The target is UPF0225 protein F9K25_04390 from Pseudomonadota, possibly a single domain of it.

Target sequence: MNAGSACPCDLGKAYAACCGPYLDHAQRPATAEALMRSRYSGYVLARKDYLLRTWHESTRPGALDLNDAGTVRWLGLKILRTEAGGPDDARGVVEFVARYKVGGKAHRLHETSRFVREGGQWFYLDGA

Starting nanobody (VHH), numbered sequentially along the chain: EVQLVESGGGLVQAGGSLRLSCVASGITDPLIHMAWYRQPPGNERDWVATITIRYTMYADSVKGRFTVSRDNAKNTLYLQMNSLEPEDTATYYCWDRDYKIWGQGTLVTVSS

Predicted complex (target, then binder):
């Protein structure tokens, strides 16, 4: 992705100043929300390895196949709430809505995601 | 009323393949979050695979052998099962998260 492009996660920042350091430069998100936003960008940019290495081992699938990028067009992300998930917390919750288009029709993905911090690193557990 | 109906089960020799179908009826919106489970004889129901709008994911035990796909025009979820082993013998169920419903299952028997 071009460094000057808007970040897919819709925080109003350029990619290089938002999710780029996490996806491209091995920096670690400091909060559950930052991890969640970077994983959303990972889905938009088809970064399977990033998604797997930020997935907690206890819930990581045996195999992950990303749906074809040409089938799904991501339109935006809105964080509805967070619960804990700060730099010093051990657990976090992020509730969000992601908008997308399939076959010319707009849809919403509404998920409440759980996160844990182990060894100073945030991991995605699961969502509902 | 929303219903899920599995089909395509049967008897197959080890190393063989089967394709299961799960057809939804009575729905008004496309099915988005669906899964396959299986219940071996005398055992608990185990997760096999999940398909969502973002990804498809698989249990370790079926990784590389099973493929989930979806045809929204036909309201149908598929499970392609290759390189079948006797341990894959089970009743296979499809499940939809949004409607919170199960199908009745289709039996797969893999002979050695």

Every structure and every effect on binding described here came from computation, not from experiment.

## Round 1: R54->N

The starting design, the first incumbent, had no reliable pose, so no contacts could be assigned to its CDR2 residue R54. Exchanging this long cation for a short, neutral amide was predicted to be harmful. The pose stayed uncertain and offered no explanation.

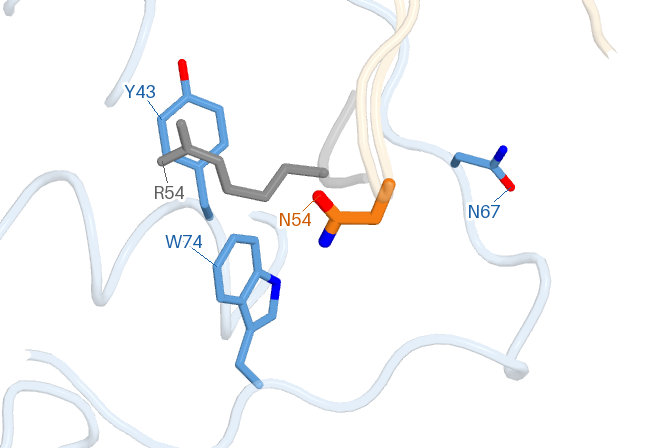
R54->N near target Y43, N67 and W74, with the old binder overlaid on the new pose; old side chains are gray, new ones orange and target residues blue. Dashes in these pictures mark polar contacts in a single prediction; the description keeps to bonds found in a majority of the models.

## Round 2: M57->K

A positive charge replaced the binder's hydrophobic M57, a CDR2 residue without known partners. The mutation was predicted to be neutral. The nanobody still could not be placed with confidence, and the incumbent stayed.

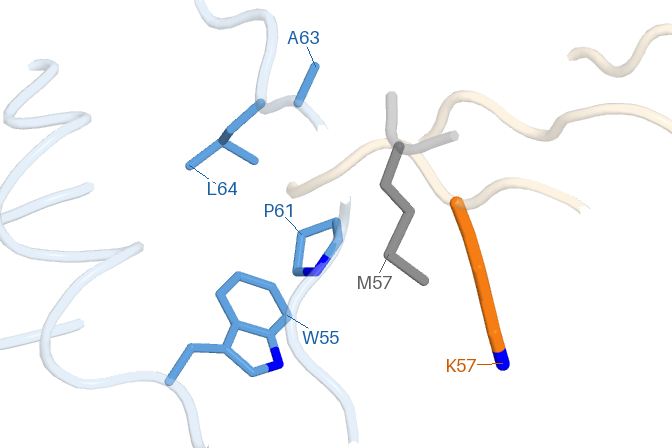
M57->K with target W55, P61, A63 and L64.

## Round 3: T56->P + Y58->W

Neither T56 nor Y58 in CDR2 had defined contacts. With a rigid proline at one position and a larger aromatic ring at the other, the design ranked lower. Proline cannot donate a backbone hydrogen bond, but without a dependable pose the cause remained open.

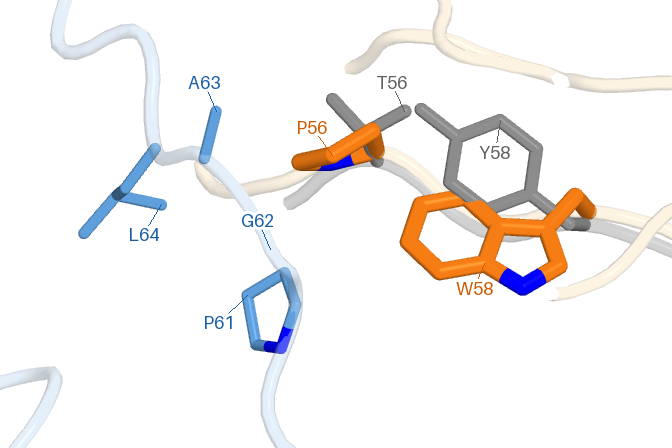
T56->P + Y58->W near target P61, G62, A63 and L64, with the old binder overlaid on the new pose.

## Round 4: R54->D

This mutation reversed the charge of binder R54, still without an assigned partner. It was computed to be unfavorable, and no credible interface emerged to show why.

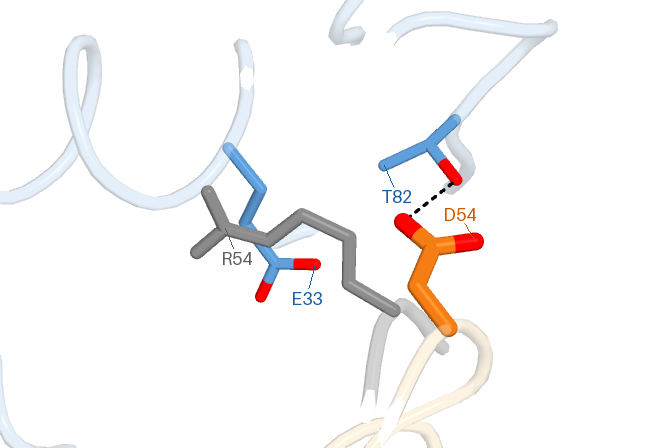
R54->D near target E33 and T82, with the old binder overlaid on the new pose.

## Round 5: Y55->W + M57->L

The binder's Y55 and M57, both lacking established contacts, gave way to a larger aromatic and a branched hydrophobic residue. The pair ranked lower than the incumbent. Docking remained ambiguous, and the two effects could not be separated.

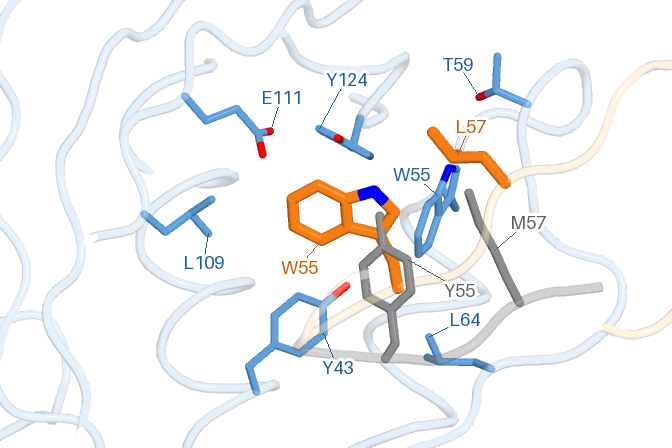
Y55->W + M57->L with target Y43, W55, T59, L64, L109, E111 and Y124.

## Round 6: I53->R

A long, charged side chain replaced CDR2's hydrophobic I53, whose surroundings were undefined. The prediction was that this was harmful. Again there was no trustworthy pose to interpret, and the starting design remained the incumbent.

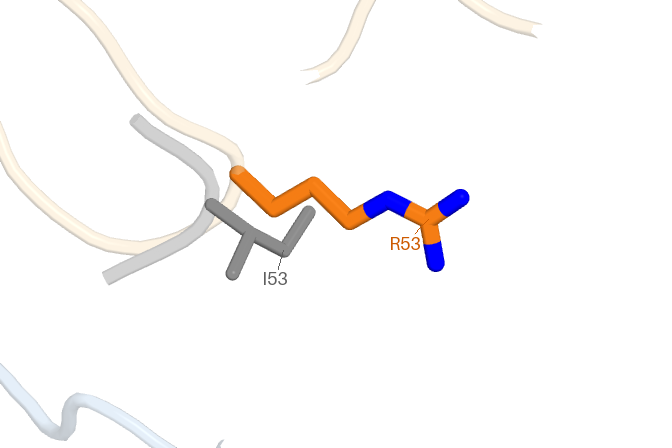
I53->R, with the old binder overlaid on the new pose and no target residue close enough to draw.

## Round 7: T56->S + M57->A

Two adjacent CDR2 residues without assigned contacts, T56 and M57, were both made smaller. The design ranked far higher and became the incumbent.

A well-defined pose now appeared. Binder S56 formed a backbone-to-backbone hydrogen bond with target D65, and A57 rested against target P61. The smaller side chains may have let the two main chains approach closely enough to pair, as neighboring strands do in a sheet. Neither mutation was tested alone, so the credit belonged to both together.

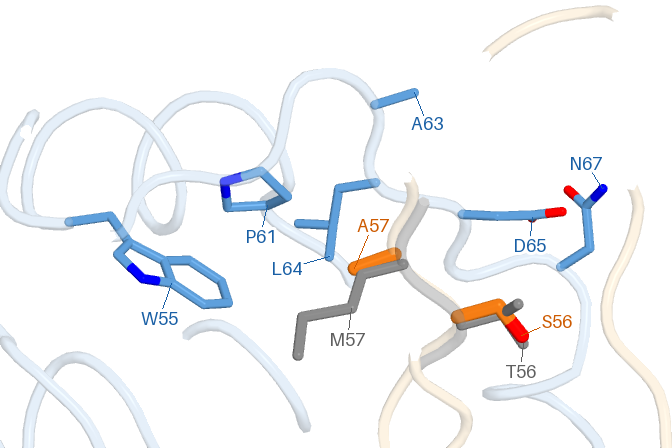
T56->S + M57->A with target W55, P61, A63, L64, D65 and N67.

## Round 8: R97->F

In CDR3, R97 formed a salt bridge with target E111, donated a hydrogen bond to the backbone of target G127 and lay against target A128. Phenylalanine here was computed to be unfavorable. F97 kept no stable contact with the target, probably because a nonpolar ring could satisfy neither the carboxylate nor the backbone carbonyl.

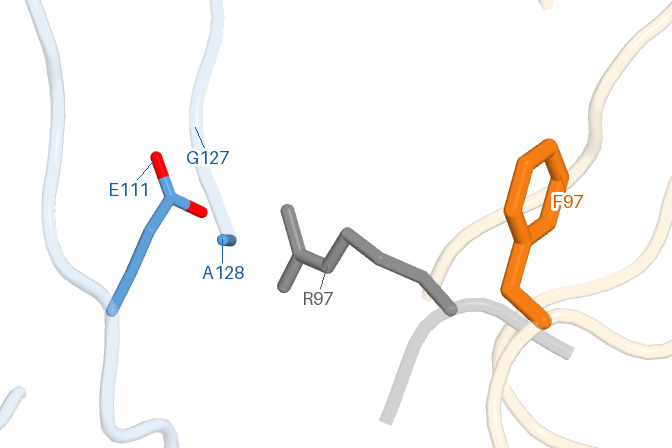
R97->F with target E111, G127 and A128.

## Round 9: I53->W + S56->H

Binder I53 packed against target V72 and Y100, while S56 paired through its backbone with target D65. Introducing rings at both positions was predicted to be very harmful. The confident pose disappeared altogether. The added bulk may have crowded CDR2 away from the target, although the round could not show which mutation mattered more.

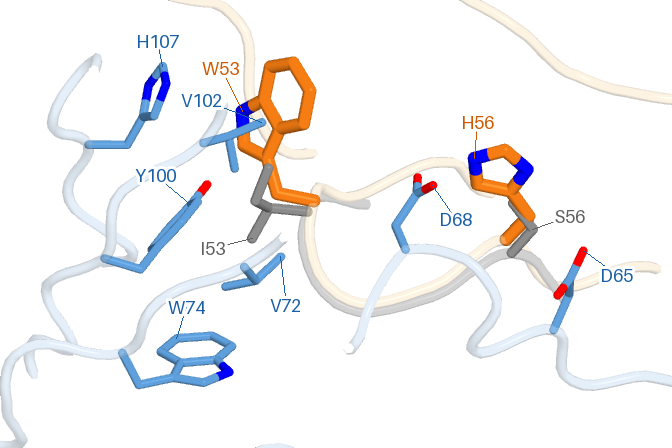
I53->W + S56->H with target D65, D68, V72, W74, Y100, V102 and H107.

## Round 10: Y58->V + R97->K

Binder Y58 made main-chain hydrogen bonds with target G62 and A63 and also packed on A63; R97 engaged target E111, G127 and A128. The double mutant ranked lower.

V58 preserved the contacts of the tyrosine. K97 still reached G127 and A128 but lost the salt bridge to E111, a plausible source of the decline. Lysine has the charge of arginine without the broad guanidinium group that can serve several acceptors at once.

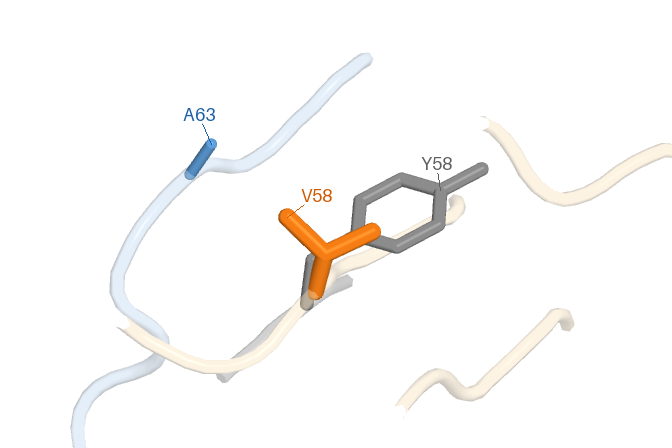
Y58->V with target A63.

## Round 11: Y55->W + R97->K

The binder's Y55 sat against the target's Y43, W55 and L64, and R97 bridged to target E111. Tryptophan and lysine together were computed to be strongly unfavorable.

The new tryptophan kept the packing partners, added target L66 and hydrogen-bonded to Y43, while K97 again missed E111. The steeper fall than in round 10 hinted that the larger ring carried a cost, but its contacts did not reveal one.

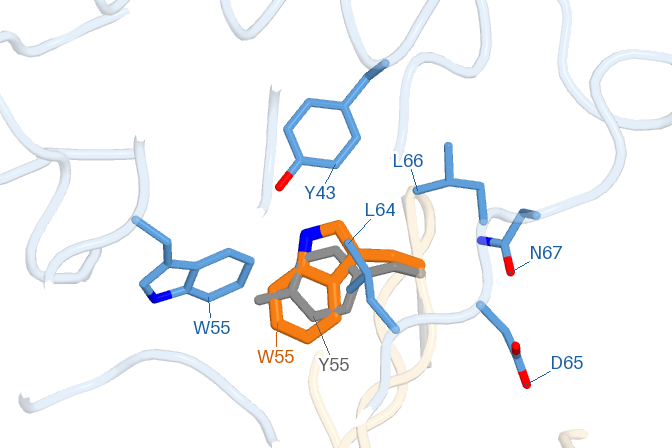
Binder Y55->W with target Y43, W55, L64, D65, L66 and N67.

## Round 12: Y58->L + R97->L

Leucine replaced both Y58, which paired with target G62 and A63, and R97, the partner of target E111, G127 and A128. This combination was predicted to be harmful. L58 retained the backbone bonds and the packing on A63, whereas L97 had no persistent partner. As with F97, the loss of polar interactions was the likelier explanation.

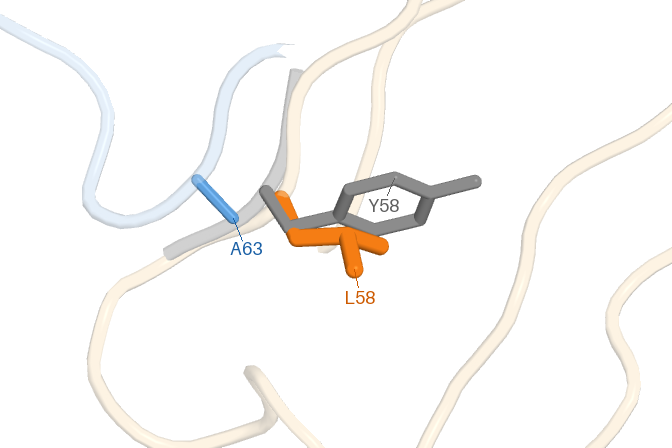
Y58->L with target A63.

## Round 13: H33->Y + R54->A

H33 in CDR1 had no steady contact with the target. R54 in CDR2 lay against target Y43, W74 and L109 and formed its own salt bridge with E111. The two mutations were predicted to be helpful and were carried forward in a new incumbent.

Y33 likewise made no lasting contact, and A54 touched only Y43 and W74, so the contacts did not account for the gain. Alanine may have spared the cost of burying a charge among hydrophobic residues, or Y33 may have supported the binder's loops.

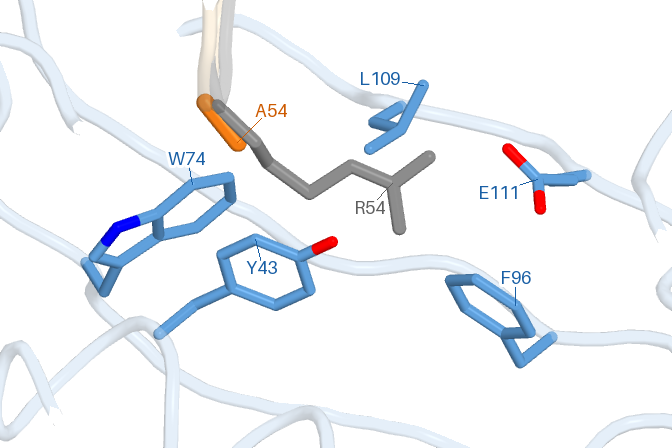
R54->A with target Y43, W74, F96, L109 and E111.

## Round 14: I53->M + A54->M

Binder I53 now touched target V72, W74 and Y100, and A54 touched target Y43 and W74. With methionine at both positions, the design ranked lower.

Both new residues gained backbone hydrogen bonds to target N67, and M54 also reached target L109. However, M53 kept only Y100 as a packing partner, and binder R97 no longer packed on target G127. Two long, flexible side chains may have fitted less snugly than the compact pair.

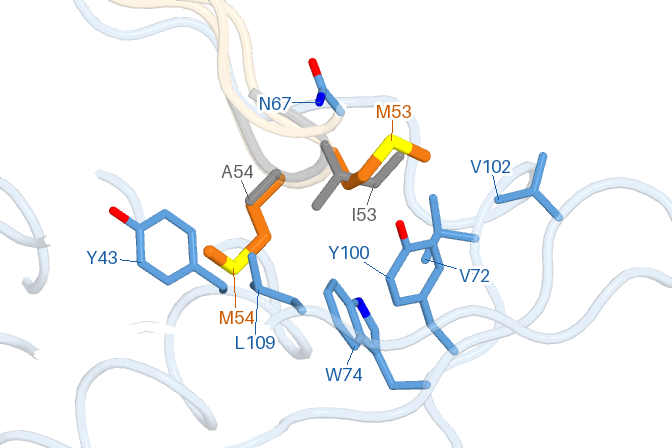
I53->M + A54->M with target Y43, N67, V72, W74, Y100, V102 and L109.

## Round 15: I32->Q

I32 in CDR1 only grazed target Y100, R108 and L109. Glutamine was computed to be favorable, and this design took over as the incumbent.

Q32 hydrogen-bonded to Y100 and to the backbone of R108 while packing on L109. Its longer reach and terminal amide probably satisfied polar groups that isoleucine could not, outweighing the lost contact between binder A54 and target W74. Because the mutation came alone, the gain could be assigned to it.

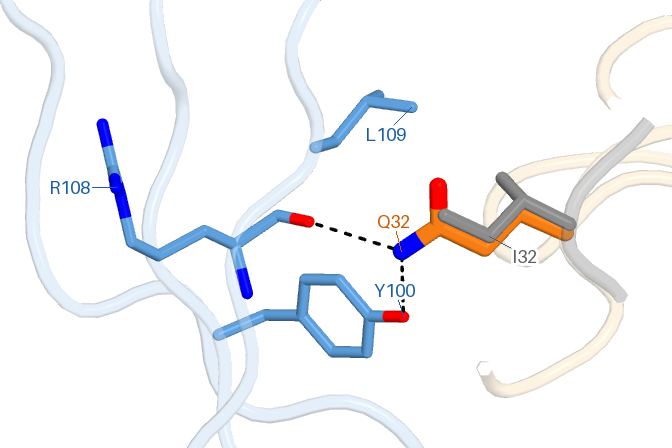
I32->Q with target Y100, R108 and L109.

## Round 16: I51->H + R97->V

I51 in CDR2 made no regular contact with the target, whereas R97 engaged target E111, G127 and A128. The mutant ranked far lower.

H51 found no partner, and V97 retained only A128. Binder Y33 picked up a hydrogen bond and packing with E111, and I53 a backbone bond to target N67, but Q32 lost its hold on target R108 and L109. Removing the arginine may have shifted the interface, though H51 could also have disturbed the nanobody's own packing.

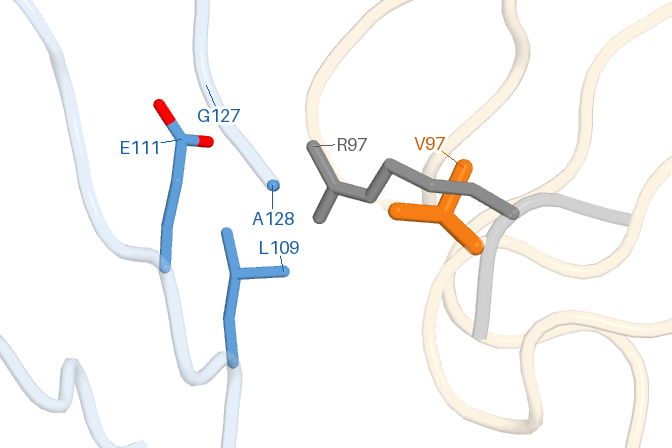
R97->V with target L109, E111, G127 and A128.

## Round 17: Y58->A

Binder Y58 combined backbone hydrogen bonds to target G62 and A63 with packing against A63. Trimming it to alanine was predicted to be harmful. The hydrogen bonds survived but the packing did not, suggesting that the side chain contributed beyond the main-chain pairing. Valine and leucine had both been large enough to keep that contact.

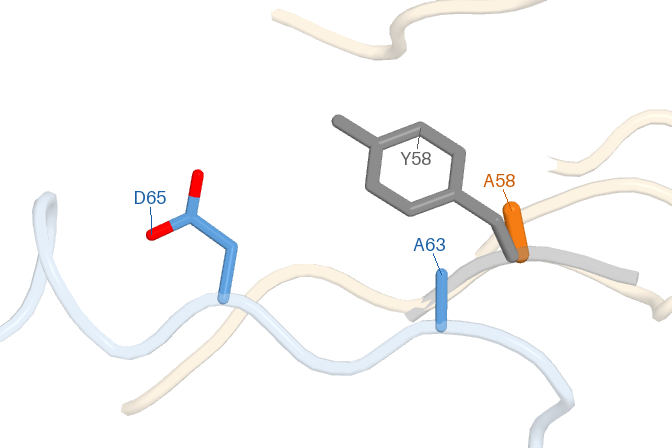
Y58->A with target A63 and D65.

## Round 18: A54->G + Y58->P

The methyl group of binder A54 rested on target Y43, and Y58 paired with the backbone of target G62 and A63. Glycine and proline at these positions were computed to be highly unfavorable.

G54 merely brushed target Y43, D65, L66 and W74. P58 still touched A63 but lost both backbone bonds, and framework W47 lost contact with target P61. Proline, with no amide hydrogen, probably broke the strand pairing, while glycine may have loosened the loop.

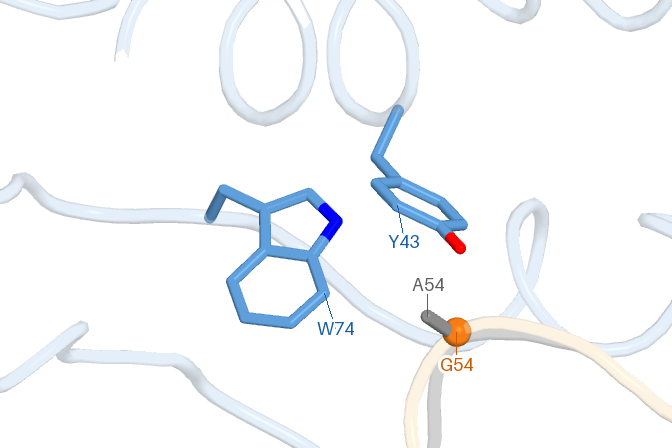
A54->G with target Y43 and W74.

## Round 19: S56->H + Y58->V

Binder S56 and Y58 supplied backbone bonds to target D65 and to target G62 and A63, respectively. The doubly mutated design ranked lower, leaving the incumbent in place.

All these bonds persisted, V58 still packed on A63, and H56 added a hydrogen bond and packing with target D68. The contacts therefore did not explain the decline. They did show that H56 could be accommodated, which made W53 the likelier cause of the lost pose in round 9.

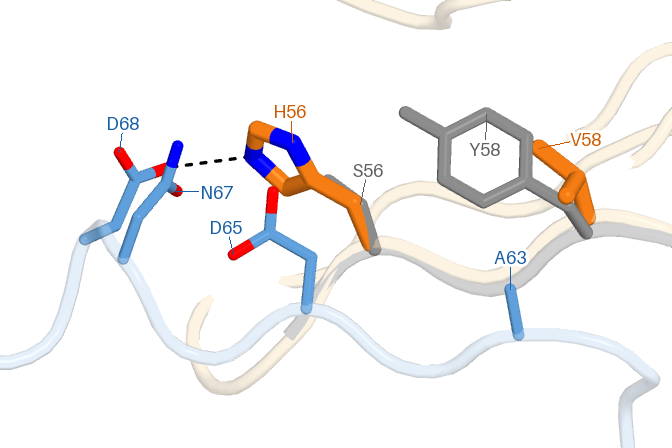
S56->H + Y58->V with target A63, D65, N67 and D68.

## What the target favored

The best design came from round 15 and carried I32->Q + H33->Y + R54->A + T56->S + M57->A. It ranked far higher than the start and had a confidently predicted interface.

Final sequence: EVQLVESGGGLVQAGGSLRLSCVASGITDPLQYMAWYRQPPGNERDWVATITIAYSAYADSVKGRFTVSRDNAKNTLYLQMNSLEPEDTATYYCWDRDYKIWGQGTLVTVSS

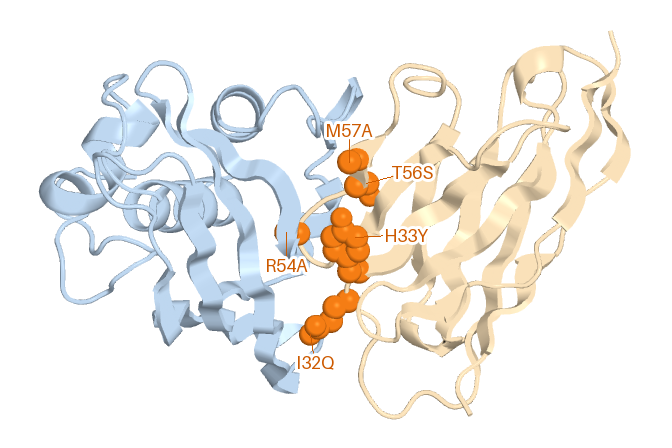
The whole final complex, with the target in pale blue, the binder in pale orange and side chains that differ from the start as orange spheres.

The predictions favored a CDR2 that paired with the target's backbone at G62, A63 and D65. This went with small residues at binder positions 56 and 57, the latter against target P61, and a side chain at 58 large enough to cover A63, with tyrosine the best supported. Framework W47 and K63 added packing on the same target segment.

Next to it, the target's hydrophobic surface was best matched by binder I53 against W74, Y100 and L109, a compact A54 against Y43, and binder Y55 against target Y43, W55 and L64. Two polar anchors completed the modelled interface: an amide at binder position 32 for target Y100 and the R108 backbone, and arginine at 97 for target E111 and the G127 backbone. Every design that replaced R97 ranked lower, even with lysine. Y33 was retained without a demonstrated role.

The predictions argued against proline in the paired segment, alanine at 58 and, less firmly because they came with other mutations, tryptophan at 53 or 55 and glycine or methionine at 54. Extra contacts alone did not mean stronger predicted binding: the favored designs preserved the backbone pairing and gave polar target groups suitable partners.